The target was a DUF2442 domain-containing protein from Streptomyces, or possibly one domain of it. The site was a patch of hydrophobic side chains from strands, loops and helices, bordered by charged residues, and the binder was a 112-residue nanobody.

Target sequence: MEHAPILVHRISPTGGRRVVIRIRGVDTVLGMAFSDADLIEFLRRIDIPDPDELVLGDSEVIAWQGGQPHQYEETGPA

Starting nanobody: EVQLVESGGGLVQAGGSLRLSCVASGISLKNQYLAWYRQPPGNERDWVATIFFKIILYADSVKGRFTVSRDNAKNTLYLQMNSLEPEDTATYYCWDNLHEIWGQGTLVTVSS

The predicted pose of the binder on its target:
Amino acid sequence: MEHAPILVHRISPTGGRRVVIRIRGVDTVLGMAFSDADLIEFLRRIDIPDPDELVLGDSEVIAWQGGQPHQYEETGPA
Amino acid sequence: EVQLVESGGGLVQAGGSLRLSCVASGISLKNQYLAWYRQPPGNERDWVATIFFKIILYADSVKGRFTVSRDNAKNTLYLQMNSLEPEDTATYYCWDNLHEIWGQGTLVTVSS
């Protein structure tokens, strides 16, 4: 089974999600995203066109590995 | 239904050039994770190149001679092959990594 090349890791305990590009088994870390805006900016910096359309349109090239898409902090009581 | 159709293969003399096309239907290639492979006669399929947006990787055996490009308006992936050698003789396939779909292939024969 082939995996999506843009990987958004699980929500970290302190919030945020690590964003990785994986192409032919080589991982490149783009950064830690705390919002859709951060994720969009990471993709823009590597010249992915229309990254807002990819992120907000739930493109299949993005795999959300744990937690819900578009969430960057665990849901729970304060 | 999703289909990939390669074309542009043929007979060419060593040192010559060909451009292969892979036209997609049923999916958009704009945001796809794509590759070219080739299968020499009597051998297994070998990786040639991968493209994901502006990230392009080539096999060492074709670097500097082959160029991958994409025309989103035509929903087409291209493989420009220059300085062809007899060892480039193969059936060339385009491959959609996300959907695991092969095209039917196009035969390239390079004569010495």

Residues are numbered sequentially along each chain, not by an antibody scheme. All structures and binding effects here came from computation, not experiment. Each mutant of the nanobody was built from and compared with the best design so far, the incumbent.

The first mutant combined Tyr33Pro in CDR1 with Phe52Met in CDR2. Tyr33 had rested on the target's Pro5 and Ile23, and Phe52 on those plus Ile6 and Val61. Per the model, the pair probably impaired recognition severely. No reliable pose emerged, perhaps because proline strained the backbone or methionine fitted the hydrophobic patch poorly.

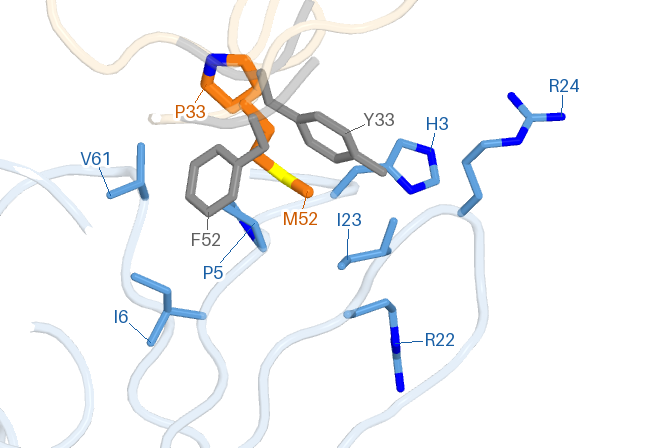
Tyr33Pro and Phe52Met near the target's Pro5, Ile23 and Val61, with old side chains gray, new ones orange and target residues blue. These views use one predicted model apiece and draw its polar contacts as dashes; the text follows the consensus of the predictions, so the two can differ.

Leu98Arg changed a CDR3 residue that lay against the target's Glu60 and Val61. The predicted consequence for complex formation was a large loss, with no dependable pose. Despite the neighboring glutamate, this spot seemed to need nonpolar packing more than a positive charge.

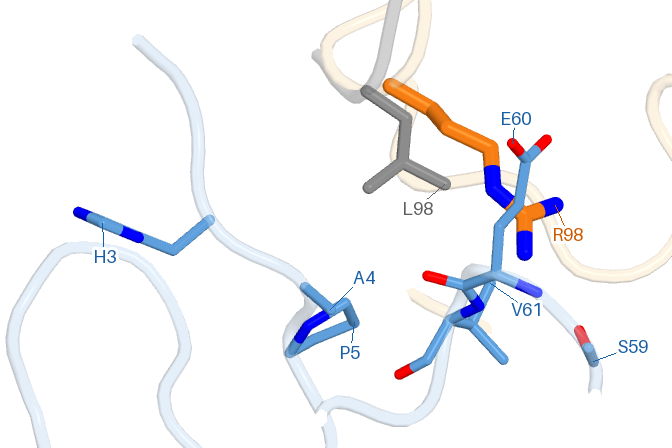
Leu98Arg, overlaid on the earlier pose, near the target's Glu60 and Val61.

Leu57Gln replaced a CDR2 leucine touching the target's Ile23 and Arg24. The modelled complex was likely no different in strength from the incumbent's. Glutamine kept the Ile23 contact, suggesting that leucine was not essential here, but the incumbent stayed.

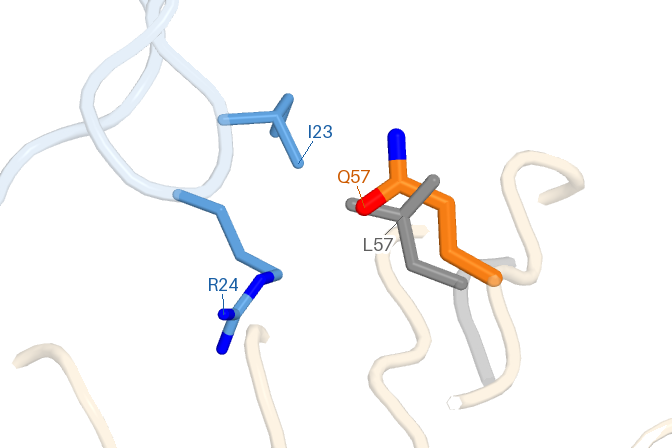
Leu57Gln beside the target's Ile23 and Arg24.

Phe52Met returned with Asn97Asp, altering both the ring on the hydrophobic patch and a CDR3 contact with the target's Glu2. Following these mutations, the target was expected to be bound far worse. The pose was uncertain, and either the lost ring or an acid near Glu2 could have been responsible.

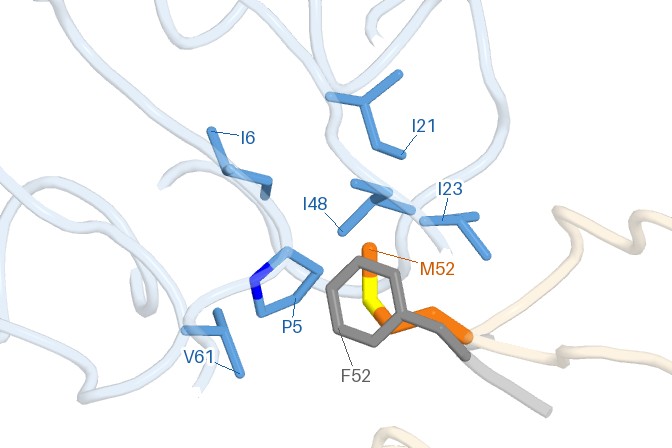
Phe52Met among the target's Pro5, Ile6, Ile23 and Val61.

Phe52Tyr and Leu57Lys changed two residues that both touched the target's Ile23. Together they yielded a much looser predicted binder, which could not be placed reliably. A hydroxyl may have been unwelcome in the hydrophobic patch, though the lysine's share was unknown.

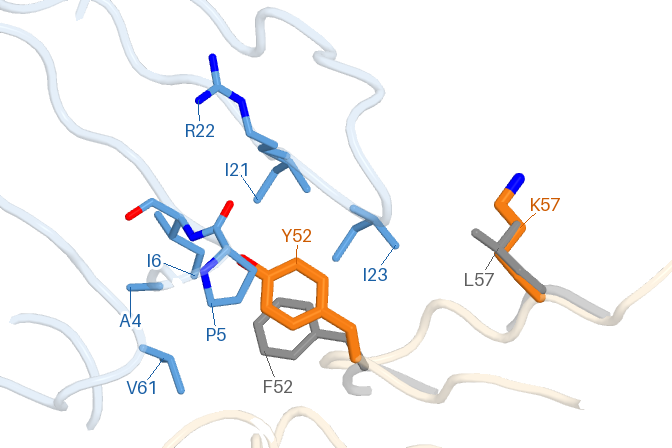
Phe52Tyr and Leu57Lys, overlaid on the earlier pose, near the target's Pro5, Ile6 and Ile23.

Thr50Arg and Leu57Gly came next, in CDR2. Thr50 had only grazed the target's Ile23 and Arg24, where Leu57 packed. The model indicated that recognition probably suffered greatly, and it settled on no pose. Arginine may have been repelled by Arg24, while glycine gave up side-chain packing.

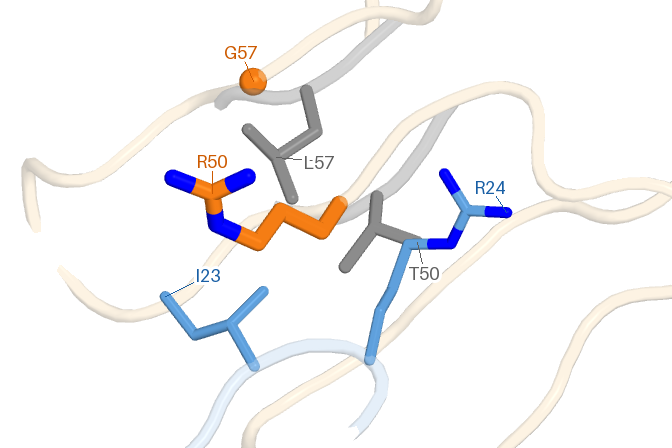
Thr50Arg and Leu57Gly beside the target's Ile23 and Arg24.

Phe52Gly and Phe53Ser removed adjacent CDR2 rings, the second of which covered the target's Ile48, Pro49 and Leu54. The computed effect on complex formation was a steep loss. No credible pose remained, presumably because such small residues left the hydrophobic surface uncovered.

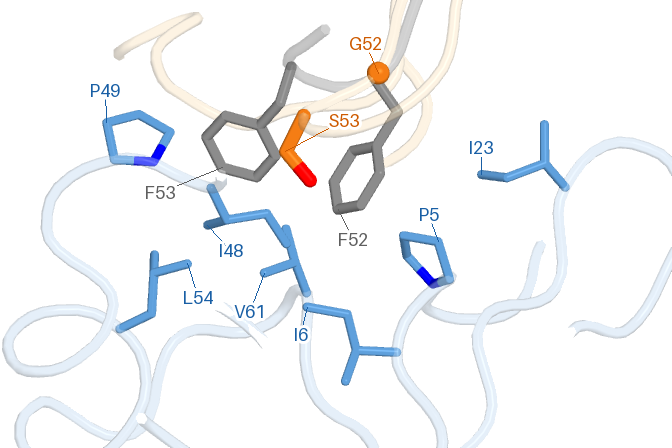
Phe52Gly and Phe53Ser, overlaid on the earlier pose, near the target's Pro5, Ile23, Ile48 and Pro49.

Phe53Leu with Leu57Trp shrank the residue on the target's Ile48 and Pro49 and enlarged the one on Ile23 and Arg24. The predicted complex was far looser than the incumbent's. With no trustworthy pose, lost coverage could not be told apart from crowding.

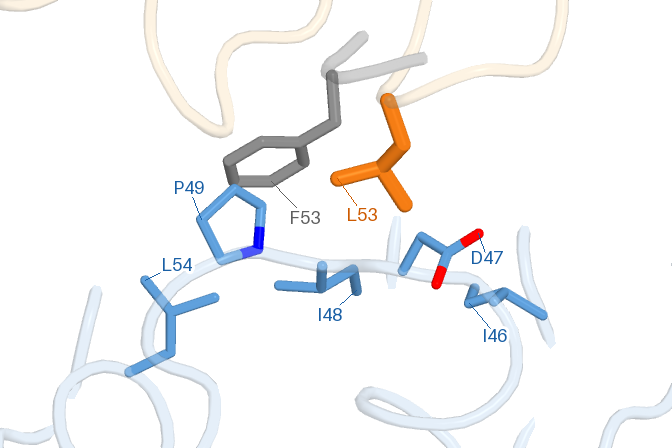
Phe53Leu near the target's Ile48, Pro49 and Leu54.

Asn31Arg and Asn97Lys replaced a CDR1 residue that brushed the target's Leu54 and Val61 and the CDR3 residue on Glu2. The target was expected to be held much more weakly, and the pose was unresolved. Adding positive charge was apparently not enough, even with target acids nearby.

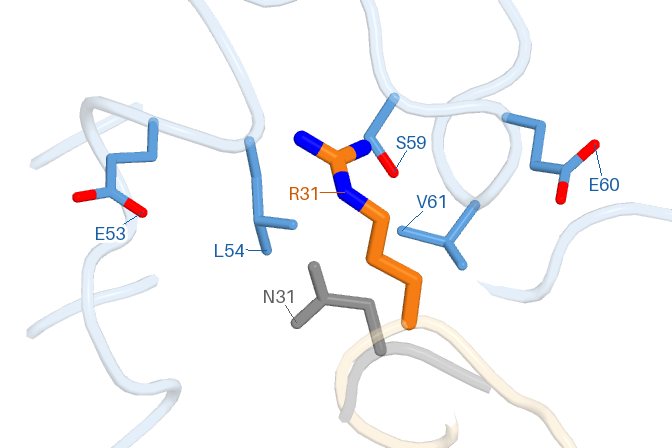
Asn31Arg, overlaid on the earlier pose, near the target's Glu53, Leu54 and Val61.

Asn31Asp and Leu98Gly changed two residues bordering the target's Val61. They gave a far weaker binder in the model, again without a dependable pose. Glycine removed a packing side chain, and aspartate may have suited its nonpolar neighbors poorly.

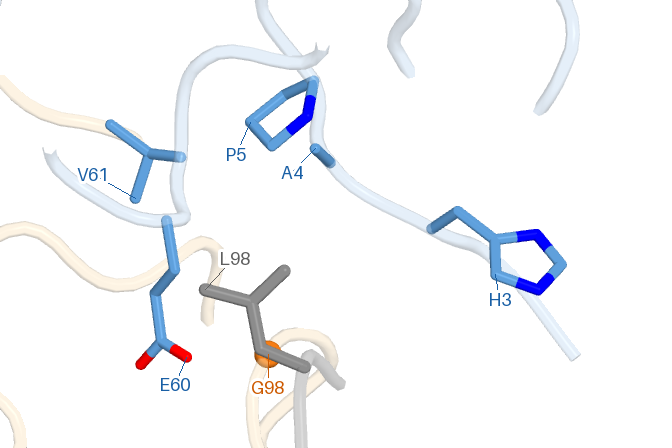
Leu98Gly near the target's Glu60 and Val61.

Lys30Arg was paired with Asn31Lys. In CDR1, Lys30 had formed salt bridges with the target's Asp50 and Glu53, while Asn31 lay near Leu54. Per the model, recognition was probably impaired. No firm pose showed why, but every charged replacement for Asn31 had now appeared in a losing pair.

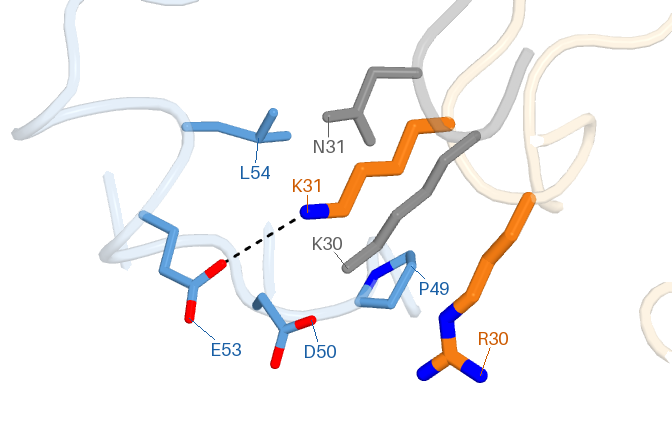
Lys30Arg and Asn31Lys near the target's Asp50, Glu53 and Leu54.

Thr50Asp and His99Tyr altered the threonine skimming the target's Ile23 and Arg24 and a CDR3 histidine hydrogen-bonded to Glu60. The predicted result for complex formation was a gain, making this mutant the incumbent. The new aspartate packed against Arg24, tyrosine kept the Glu60 bond, and the binder's Leu98 reached the target's Met1. Charge complementarity with Arg24 plausibly helped, although neither mutation was tested alone.

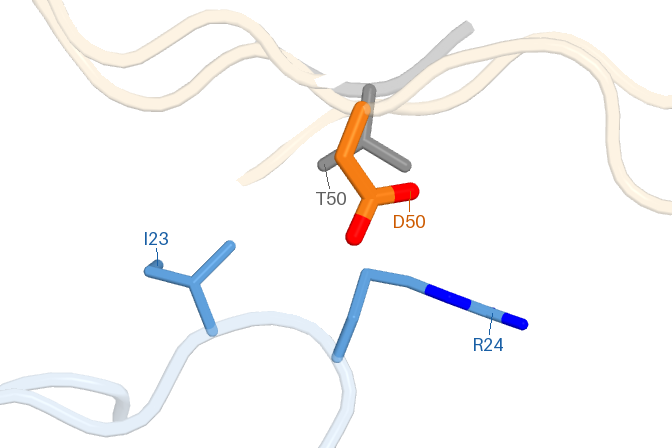
Thr50Asp beside the target's Ile23 and Arg24.

Phe53Leu and Leu98Ile followed. Phe53 had covered the target's Ile48, Pro49 and Leu54, and Leu98 now touched Met1 and Glu60. The modelled complex was likely much looser than the incumbent's. Leu53 retained only Ile48, and Ile98 touched only Val61, suggesting that shape mattered as well as hydrophobicity.

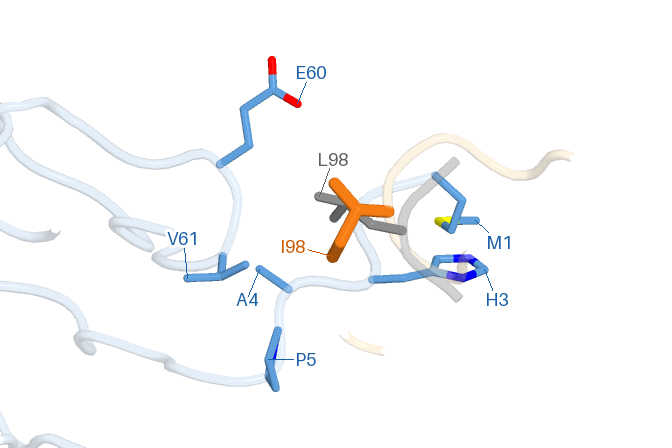
Leu98Ile near the target's Met1, Glu60 and Val61.

Asn31Tyr changed a residue that now packed on the target's Leu54. After this mutation, the target was expected to be bound better, and the mutant became the incumbent. Tyrosine spread across the target's Ile48, Pro49, Leu54 and Val61 and hydrogen-bonded to the backbone of its Pro49 and Asp50. The binder's Phe52 and Phe53 gave up Val61 and Leu54, respectively. An uncharged ring with a polar tip seemed to suit this mix of nonpolar side chains and accessible backbone.

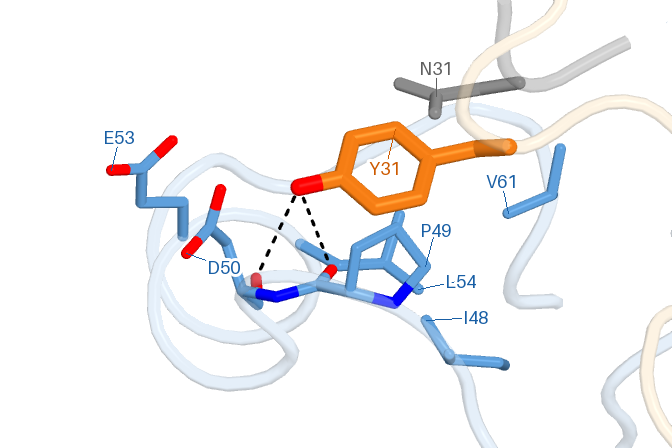
Asn31Tyr among the target's Ile48, Pro49, Asp50, Leu54 and Val61.

Tyr33Met was combined with Leu57Arg. Tyr33 lay on the target's Pro5 and Ile23 and now hydrogen-bonded to the Arg24 backbone, while Leu57 touched Ile23 and Val26. The pair yielded a predicted binder about equal to the incumbent, which stayed. Methionine kept the packing without the bond. Arg57 kept its packing and bonded to the Ile23 backbone, but sat near the target's like-charged Arg24, so gains and losses may have cancelled.

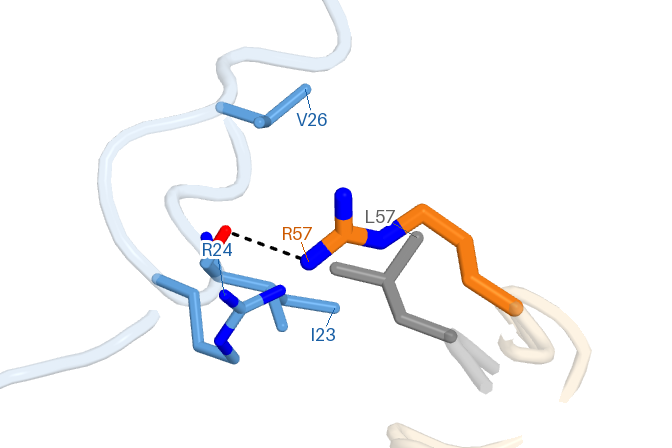
Leu57Arg near the target's Ile23, Arg24 and Val26.

Tyr33Met was then paired with Asn97Gln, changing the ring on the target's Pro5 and Ile23 and an asparagine that now only brushed His3. Per the model, recognition was probably enhanced, and this mutant became the incumbent. Met33 preserved the packing, and Gln97 hydrogen-bonded to the backbone of the target's His3, Arg22 and Arg24. The binder's Asp50 also formed a salt bridge with Arg24, and its Trp95 packed there. Glutamine's extra reach was a plausible cause, though methionine may have made room for it.

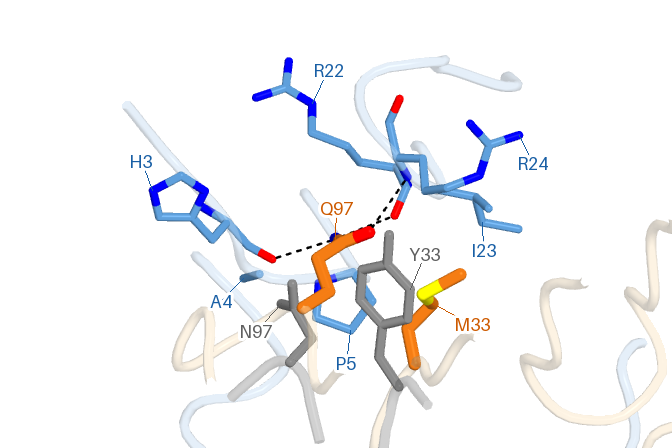
Tyr33Met and Asn97Gln near the target's His3, Pro5, Arg22, Ile23 and Arg24.

Phe53Met and Tyr99Leu replaced the ring on the target's Asp47, Ile48 and Pro49 and the hydrogen-bond partner of Glu60. The computed consequence for complex formation was a large loss. Met53 no longer touched Asp47, Leu99 made no lasting contact, and the binder's Tyr31 and Phe52 lost some packing. Either mutation could have contributed, and the incumbent stayed.

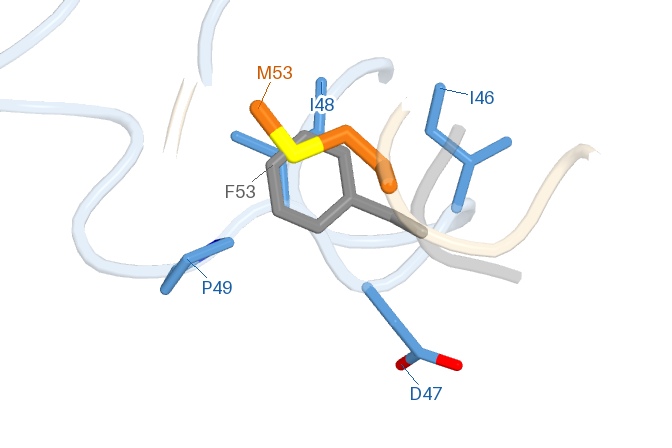
Phe53Met near the target's Asp47, Ile48 and Pro49.

The best design overall carried Asn31Tyr, Tyr33Met, Thr50Asp, Asn97Gln and His99Tyr. It was predicted to bind far better than the starting nanobody, with a confidently modelled interface.

Final nanobody: EVQLVESGGGLVQAGGSLRLSCVASGISLKYQMLAWYRQPPGNERDWVADIFFKIILYADSVKGRFTVSRDNAKNTLYLQMNSLEPEDTATYYCWDQLYEIWGQGTLVTVSS

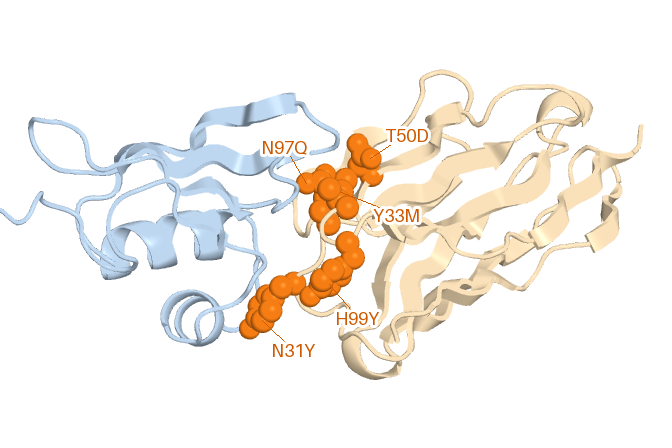
The final complex, with the target pale blue, the binder pale orange and side chains that differ from the start as orange spheres.

The predictions favored aromatic coverage of this target's hydrophobic surface. The binder's Tyr31 covered the target's Ile48, Pro49, Leu54 and Val61, Phe52 covered Pro5, Ile6, Ile21, Ile46 and Ile48, and Phe53 lay along Asp47 to Pro49. Binder position 33 accepted methionine or tyrosine against the target's Pro5 and Ile23, and leucine suited position 98 beside Val61.

Around that core, the model favored matched polar partners on the binder: lysine at 30 for the target's Asp50, aspartate at 50 for Arg24, glutamine at 97 for nearby backbone, and a hydrogen-bonding ring at 99 for Glu60. Position 57 appeared more forgiving. The predictions argued against arginine at binder position 98 and, on evidence from paired mutations only, against replacing Phe52 or Phe53, charges at 31 or 97, proline at 33, arginine at 50 and leucine at 99.